Mutating a nanobody against the phosphocarrier protein HPr

The starting design is a nanobody that sits against a helical face of HPr, a phosphocarrier protein from Gammaproteobacteria, mainly through its CDR2 and CDR3 loops. All structures and changes in binding here are computed, not measured.

The target sequence is: MPAREITIINKLGLHARAAAKFVGVASCYSCDIGLGRSADQTVDGKSIMAVMMLAAGQGTTLHLKTEGQDAEKAMDALVALIENRFDEGE

The starting nanobody is: EVQLVESGGGLVQPGGSLTLSCAASGSIASINFMAWYRQAPGKKRELVAGILTDGYAIYADSVKGRFTISRDNAKNSVYLQMNSLRAEDTAVYYCAVVLLGGRPEEHWGQGTLVTVSS

Predicted complex (target, then binder):
């Protein structure tokens, strides 16, 4: 079961469009995806409301978990999205 | 109070088309995100498509190229055009909205059944 700490690095953080991009990528995979401010309290990474409610700004470290058949591919895709600043350039 | 009125579900043959509609009313001043989710028997509810106020849309990979989401901000309505329907698209489809007023809120419709069968 992949689990990572990952830091939000884009300037605007996990705002509405970034949250939509996260959910769009997550929704391409069948595994369970959890995202949260703590390892013990993750929300459904495929729920736009839940992801938006995290309100994670630049510099916030989140815990990302994936579990299921394609869990490793999902983790790689989501980590890449975050590390590429949600395709926002800054 | 927010009310969501869904329509457009039904029985359709594989390869057919349906359009789902959802109109939001009530205390709706700040709807940010409108979406369609679906839940098939024995499966978790999954996002089908979502759309932000500015028209930015996201799609589950399984429906890309076949489904189109759109919204009419003046009517606070969201639509899902479903083409080339397959048996695996059979599910209850739920309209969902997210309001980002002072306190964020999420509201769900009652669901509309789509059955794709020969």
């Amino acid at each position: 079961m992949p689990a990572r700490e990952i830091t939000i690095i884009n300037k605007l953080g996990l705002h509405a469009r970034a949250a939509a991009k996260f959910v769009g990528v997550a929704s391409c995979y069948s595994c369970d995806i959890g995202l949260g401010r703590s390892a013990d309290q993750t929300v459904d990474g495929k729920s736009i409301m839940a992801v938006m409610m995290l309100a994670a700004g630049q510099g916030t470290t989140l815990h990302l978990k994936t579990e299921g058949q394609d869990a490793e591919k999902a983790m790689d895709a989501l980590v890449a999205l975050i590390e590429n600043r949600f395709d926002e350039g800054e | 109070e927010v009310q969501l009125v869904e329509s457009g579900g039904g029985l359709v043959q594989p390869g057919g088309s349906l359009t789902l509609s959802c109109a939001a009313s009530g205390s709706i001043a700040s709807i940010n995100f409108m979406a369609w989710y679906r839940q098939a028997p024995g499966k978790k509810r999954e996002l089908v498509a979502g759309i932000l106020t500015d028209g930015y849309a996201i799609y589950a990979d399984s429906v890309k190229g076949r489904f189109t989401i759109s919204r009419d901000n003046a009517k606070n309505s969201v639509y899902l055009q479903m083409n080339s329907l397959r048996a695996e698209d059979t599910a209850v489809y739920y309209c969902a909205v997210v309001l980002l007023g002072g306190r964020p809120e999420e509201h769900w419709g009652q669901g509309t059944l789509v059955t794709v069968s020969s």

Numbering is sequential along each chain and follows no antibody scheme. In the binder's CDR2, Leu52 rests on target Ala16, Arg17 and Ala20, Tyr56 on target Arg17, Ala20 and Lys21, and Ile58 on target Ala20, Val23 and Gly24, while Asp54 forms a salt bridge with target Arg17. In CDR3, Val98 and Glu106 meet target Met49, Leu100 meets target Met52, and Pro104 meets target Met49 and Met53. Phe33 of CDR1 lies against target Ile48. From the framework, Asp61 touches target Cys28 and Lys44 pairs with target Asp32. Each mutant is made from, and compared with, the best design so far, called the incumbent.

Under L52V+Y56Q+I58S, predicted binding is far worse. The original side chains cover the target helix from Ala16 to Gly24, whereas the mutant cannot be placed reliably. Smaller or more polar replacements probably strip away hydrophobic packing, though the blame cannot be assigned to any one of them.

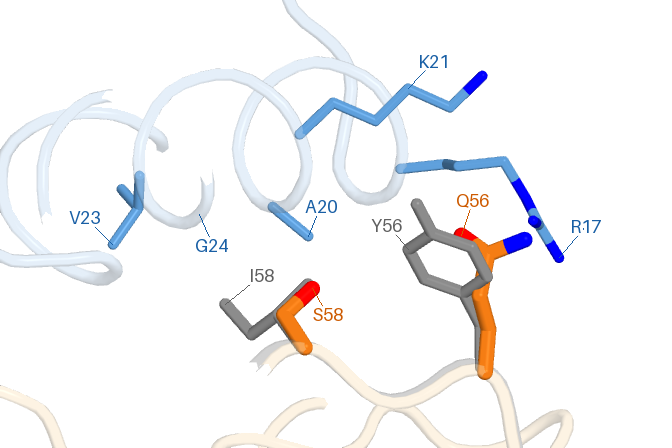
Y56Q and I58S are overlaid on the earlier pose near target Arg17, Ala20, Lys21, Val23 and Gly24, with old side chains gray, new ones orange and target residues blue. Each close-up shows one of several predicted models, with close polar atoms joined by dashes; some don't hold up in repeat predictions, and the text doesn't count them.

Binding after I58R is expected to be much weaker. Binder Ile58 lies on target Ala20, Val23 and Gly24, and with arginine no convincing complex emerges. This nonpolar patch offers a charged group no partner, so burying one there is probably costly.

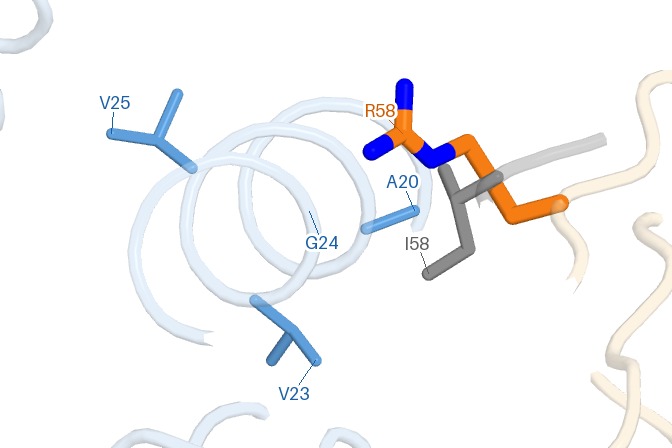
I58R is shown with target Ala20, Val23, Gly24 and Val25.

For G102E, the computed verdict is beneficial, and this mutant becomes the incumbent. Neither glycine nor glutamate at this CDR3 position keeps a steady contact with HPr, so the contacts do not explain the gain. Replacing glycine can restrict a loop's motion, but that is only a possibility here.

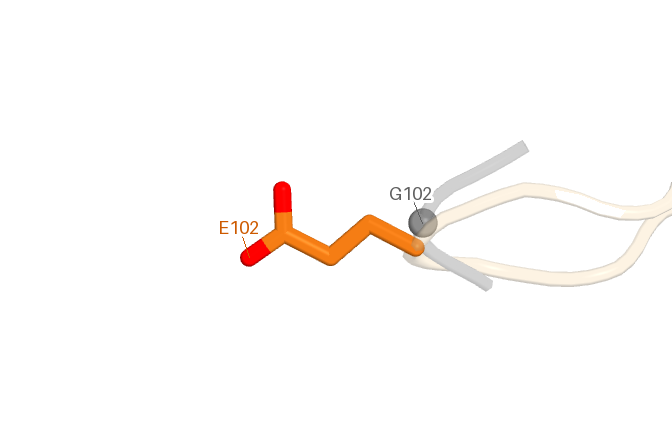
G102E is shown with the old binder overlaid on the new pose and no target residue near enough to draw.

Introduced into the binder, A29P+L100F+P104L improves predicted affinity, and all three mutations are kept. In CDR3, Phe100 retains leucine's contact with target Met52 and also reaches Ala16. Leu104 adds target Met52 to the Met49 and Met53 that proline touched. Position 29 in CDR1 has no steady contact before or after. Larger hydrophobic side chains plausibly fit the pliable methionines better, although this mutant does not separate the contributions.

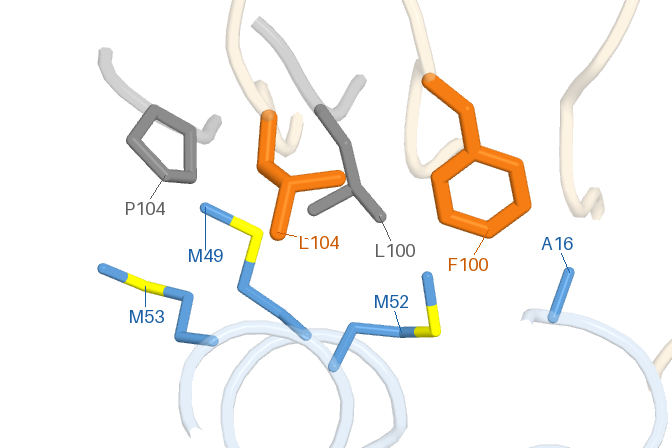
L100F and P104L are shown with target Ala16, Met49, Met52 and Met53.

The mutant F33W+I58H+L104I has far lower modelled affinity than the incumbent. Beforehand, binder Phe33 meets target Ile48, Ile58 meets the patch around target Val23, and Leu104 meets the target methionines. Afterwards there is no dependable pose. A polar histidine at 58 is a reasonable suspect given I58R, but the bulkier tryptophan or differently branched isoleucine could also matter.

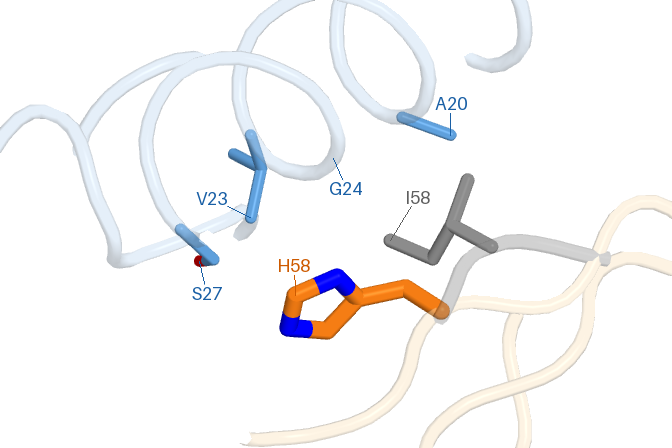
I58H is shown with target Ala20, Val23, Gly24 and Ser27.

With V98M, binding is predicted to be better, and the mutation joins the incumbent. By this stage Val98 in CDR3 touches target Ile48 and Met49. Methionine keeps only Met49, while binder Phe100 picks up Ile48. The longer, flexible side chain may let the loop settle more snugly, which is why a mutation's neighbours deserve inspection too.

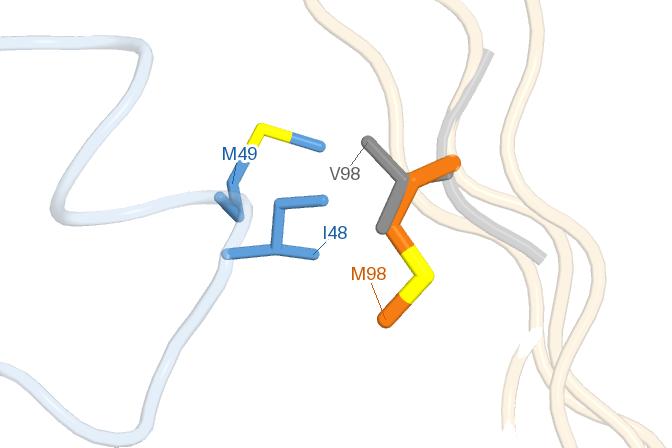
V98M is shown with target Ile48 and Met49.

After L52M+D54Q+L104V, computed binding is much weaker. The incumbent has Leu52 against target Ala16, Arg17 and Ala20, Asp54 paired with target Arg17, and Leu104 on the target methionines. The mutant has no trustworthy placement. Glutamine removes a charge, valine shortens a side chain and methionine reshapes one, and any of these could contribute.

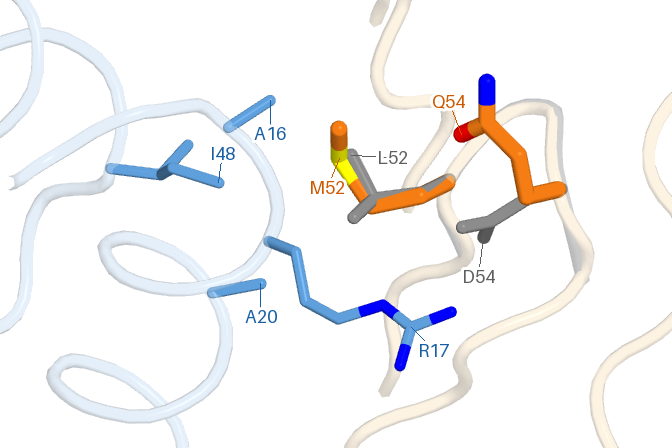
L52M and D54Q are overlaid on the earlier pose near target Ala16, Arg17, Ala20 and Ile48.

The prediction for L52Y+F100L+E106Y is strongly detrimental. Binder Leu52 originally lies close against the helix carrying target Arg17, Phe100 spans target Ala16, Ile48 and Met52, and Glu106 only grazes target Met49. The new contacts are too uncertain to read. Tyrosine may crowd position 52 and leucine may underfill position 100, but neither effect is isolated.

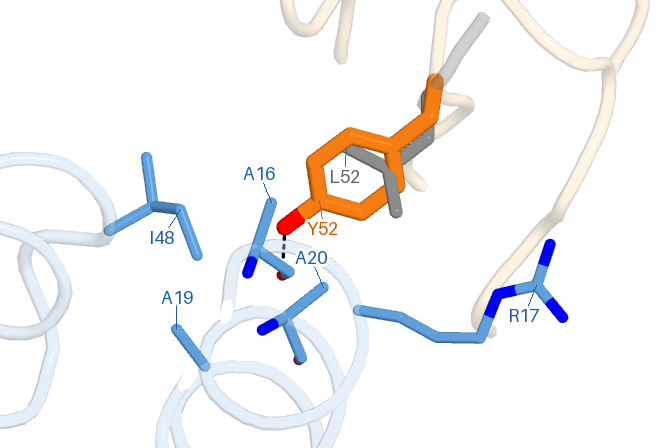
L52Y is shown with target Ala16, Arg17, Ala19, Ala20 and Ile48.

Introducing D54P severely compromises predicted affinity. Binder Asp54 forms the salt bridge to target Arg17, and the proline mutant finds no well-defined position on HPr. Proline has no charge and also constrains the backbone, so it may both remove the pairing and distort CDR2.

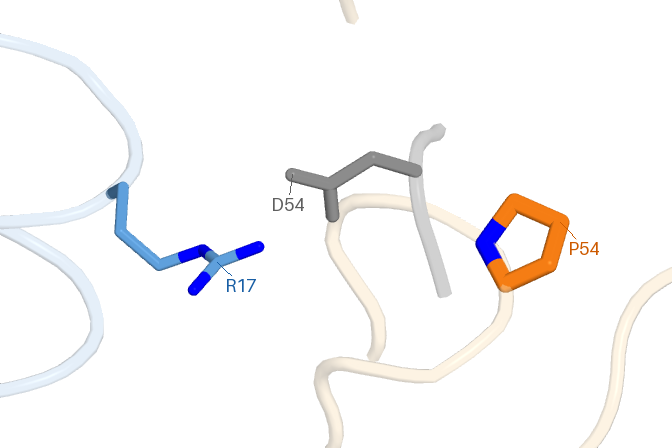
D54P is overlaid on the earlier pose beside target Arg17.

Relative to the incumbent, I58V has lower computed affinity. Binder Ile58 now touches target Val23 and Gly24, and valine, one carbon shorter, keeps only Gly24. The loss is milder than with arginine, suggesting that this position needs both nonpolar character and enough length to reach Val23.

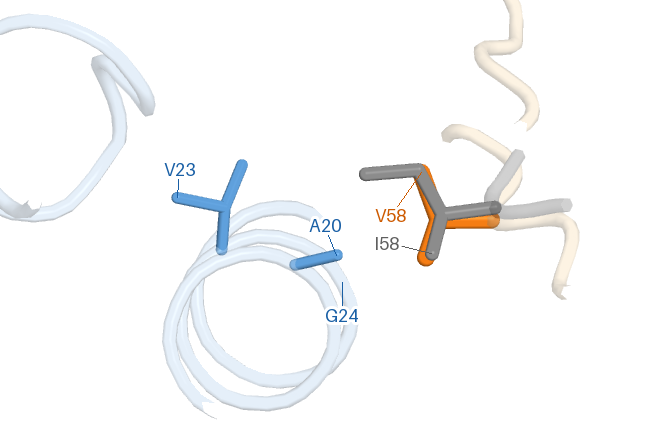
I58V is shown with target Ala20, Val23 and Gly24.

Under E106L, modelled binding is far worse. Glu106 in CDR3 merely brushes target Met49, yet the leucine mutant yields no credible pose. So slight a contact does not explain so large a loss. The glutamate may instead help maintain the loop's shape.

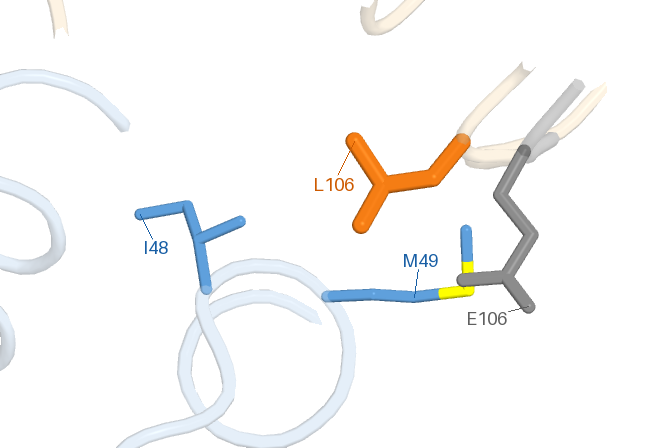
E106L is shown with target Ile48 and Met49.

Binding after Y56N is predicted to be much weaker. Binder Tyr56 lies across target Arg17, Ala20 and Lys21, while the asparagine mutant cannot be positioned with confidence. Arginine and lysine have long hydrocarbon stems that can support an aromatic ring, and a short amide probably cannot cover them.

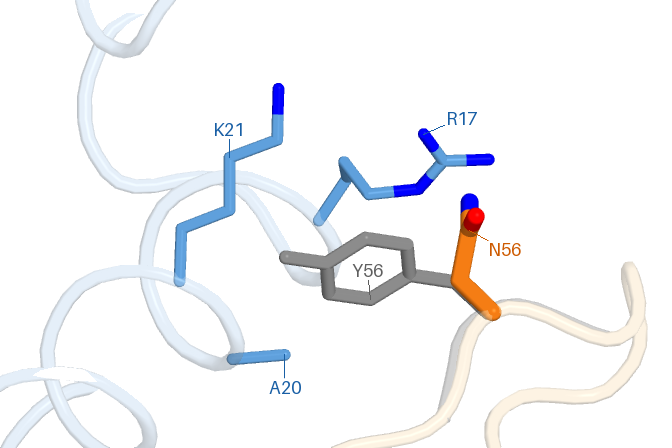
Y56N is overlaid on the earlier pose near target Arg17, Ala20 and Lys21.

For F100Y, the computed effect is sharply detrimental. Binder Phe100 nestles among target Ala16, Ile48 and Met52, and with tyrosine the arrangement of the complex becomes uncertain. The only addition is a hydroxyl, which presumably lacks either room or a hydrogen-bond partner in this nonpolar site.

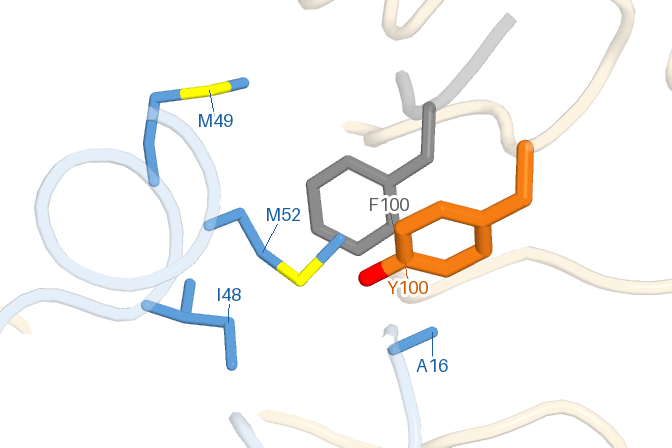
F100Y is shown with target Ala16, Ile48, Met49 and Met52.

Built into the incumbent, I28V+P29A+F100L greatly reduces expected affinity. CDR1 positions 28 and 29 make no lasting target contact in either design. Leu100 keeps target Met52 but loses Ala16 and Ile48, while binder Met98 gains a contact with Met52. The lost packing points toward position 100, though indirect effects from CDR1 cannot be excluded.

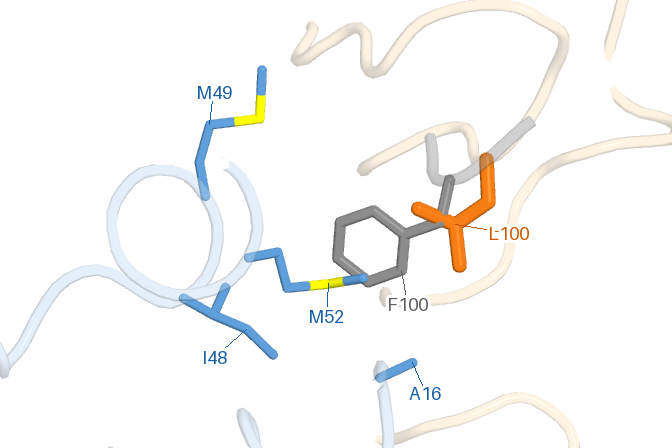
F100L is shown with target Ala16, Ile48, Met49 and Met52.

The F100S mutant has far lower predicted affinity than the incumbent. Serine holds none of the ring's contacts with target Ala16, Ile48 and Met52, and binder Leu104 loses target Met53. Elsewhere, binder Lys44 regains its starting salt bridge to target Asp32, Ile58 regains target Ala20, and Met98 reaches target Met52. These additions apparently cannot make up for the missing ring.

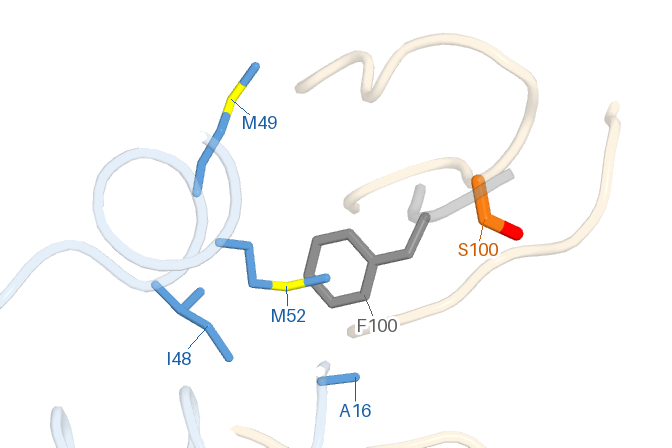
F100S is shown with target Ala16, Ile48, Met49 and Met52.

With F100M, computed binding is worse. Methionine preserves the contacts with target Ile48 and Met52 but misses Ala16. It costs less than serine or tyrosine, consistent with a site that prefers a large nonpolar side chain and is filled more completely by phenylalanine.

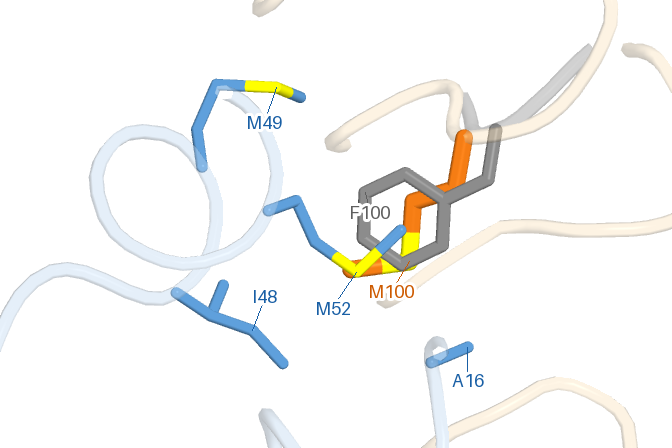
F100M is shown with target Ala16, Ile48, Met49 and Met52.

After D54E, predicted binding is about the same, so the incumbent keeps Asp54. Both side chains form the salt bridge with target Arg17. Set beside D54P, this suggests that the site tolerates a little extra length when the negative charge and backbone freedom are preserved.

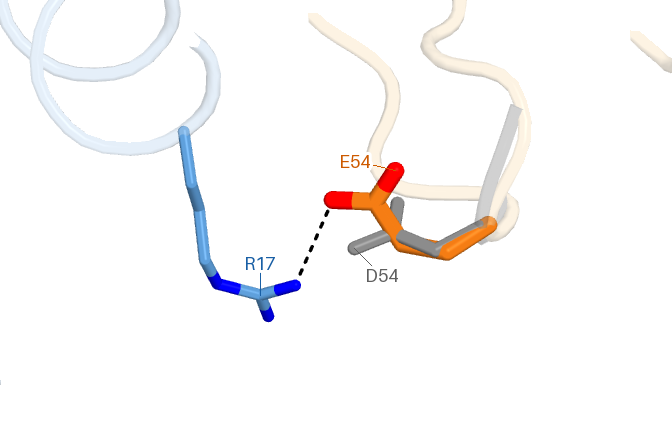
D54E is shown with target Arg17.

The best design overall carries A29P+V98M+L100F+G102E+P104L. It is predicted to bind far better than the starting nanobody, with moderate confidence in the modelled interface.

Its sequence is: EVQLVESGGGLVQPGGSLTLSCAASGSIPSINFMAWYRQAPGKKRELVAGILTDGYAIYADSVKGRFTISRDNAKNSVYLQMNSLRAEDTAVYYCAVMLFGERLEEHWGQGTLVTVSS

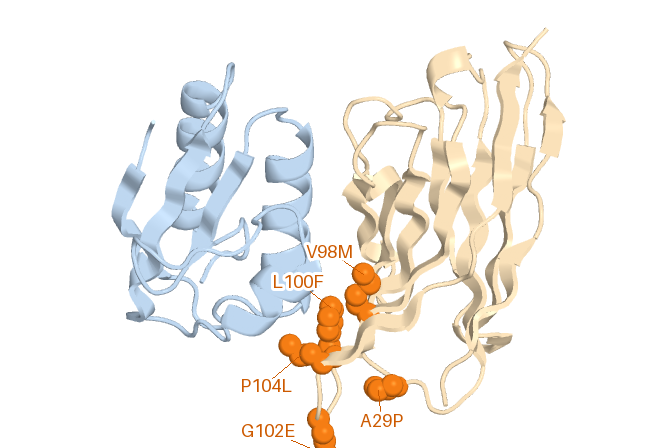
The whole final complex is shown with HPr pale blue, the nanobody pale orange and side chains that differ from the start as orange spheres.

Against this face of HPr, the predictions favor close hydrophobic packing together with an acidic partner for target Arg17. In the binder's CDR2, that means aspartate or glutamate at 54, tyrosine at 56 over target Arg17 and Lys21, and isoleucine at 58 reaching target Val23. In CDR3, they favor phenylalanine at 100 among target Ala16, Ile48 and Met52, and methionine at 98 against target Met49. Binder Phe33, Leu52 and Leu104 complete the nonpolar surface, although these positions are only ever mutated alongside others. Glutamate is favored at 102 and worth retaining at 106, for reasons the contacts leave open.

The predictions disfavor a charged or shortened side chain at 58, a small polar one at 56, proline at 54, and either shrinking the side chain at 100 or adding a hydroxyl to its ring. At 58 and 100, even conservative replacements lower predicted affinity, so shape appears to matter along with hydrophobicity.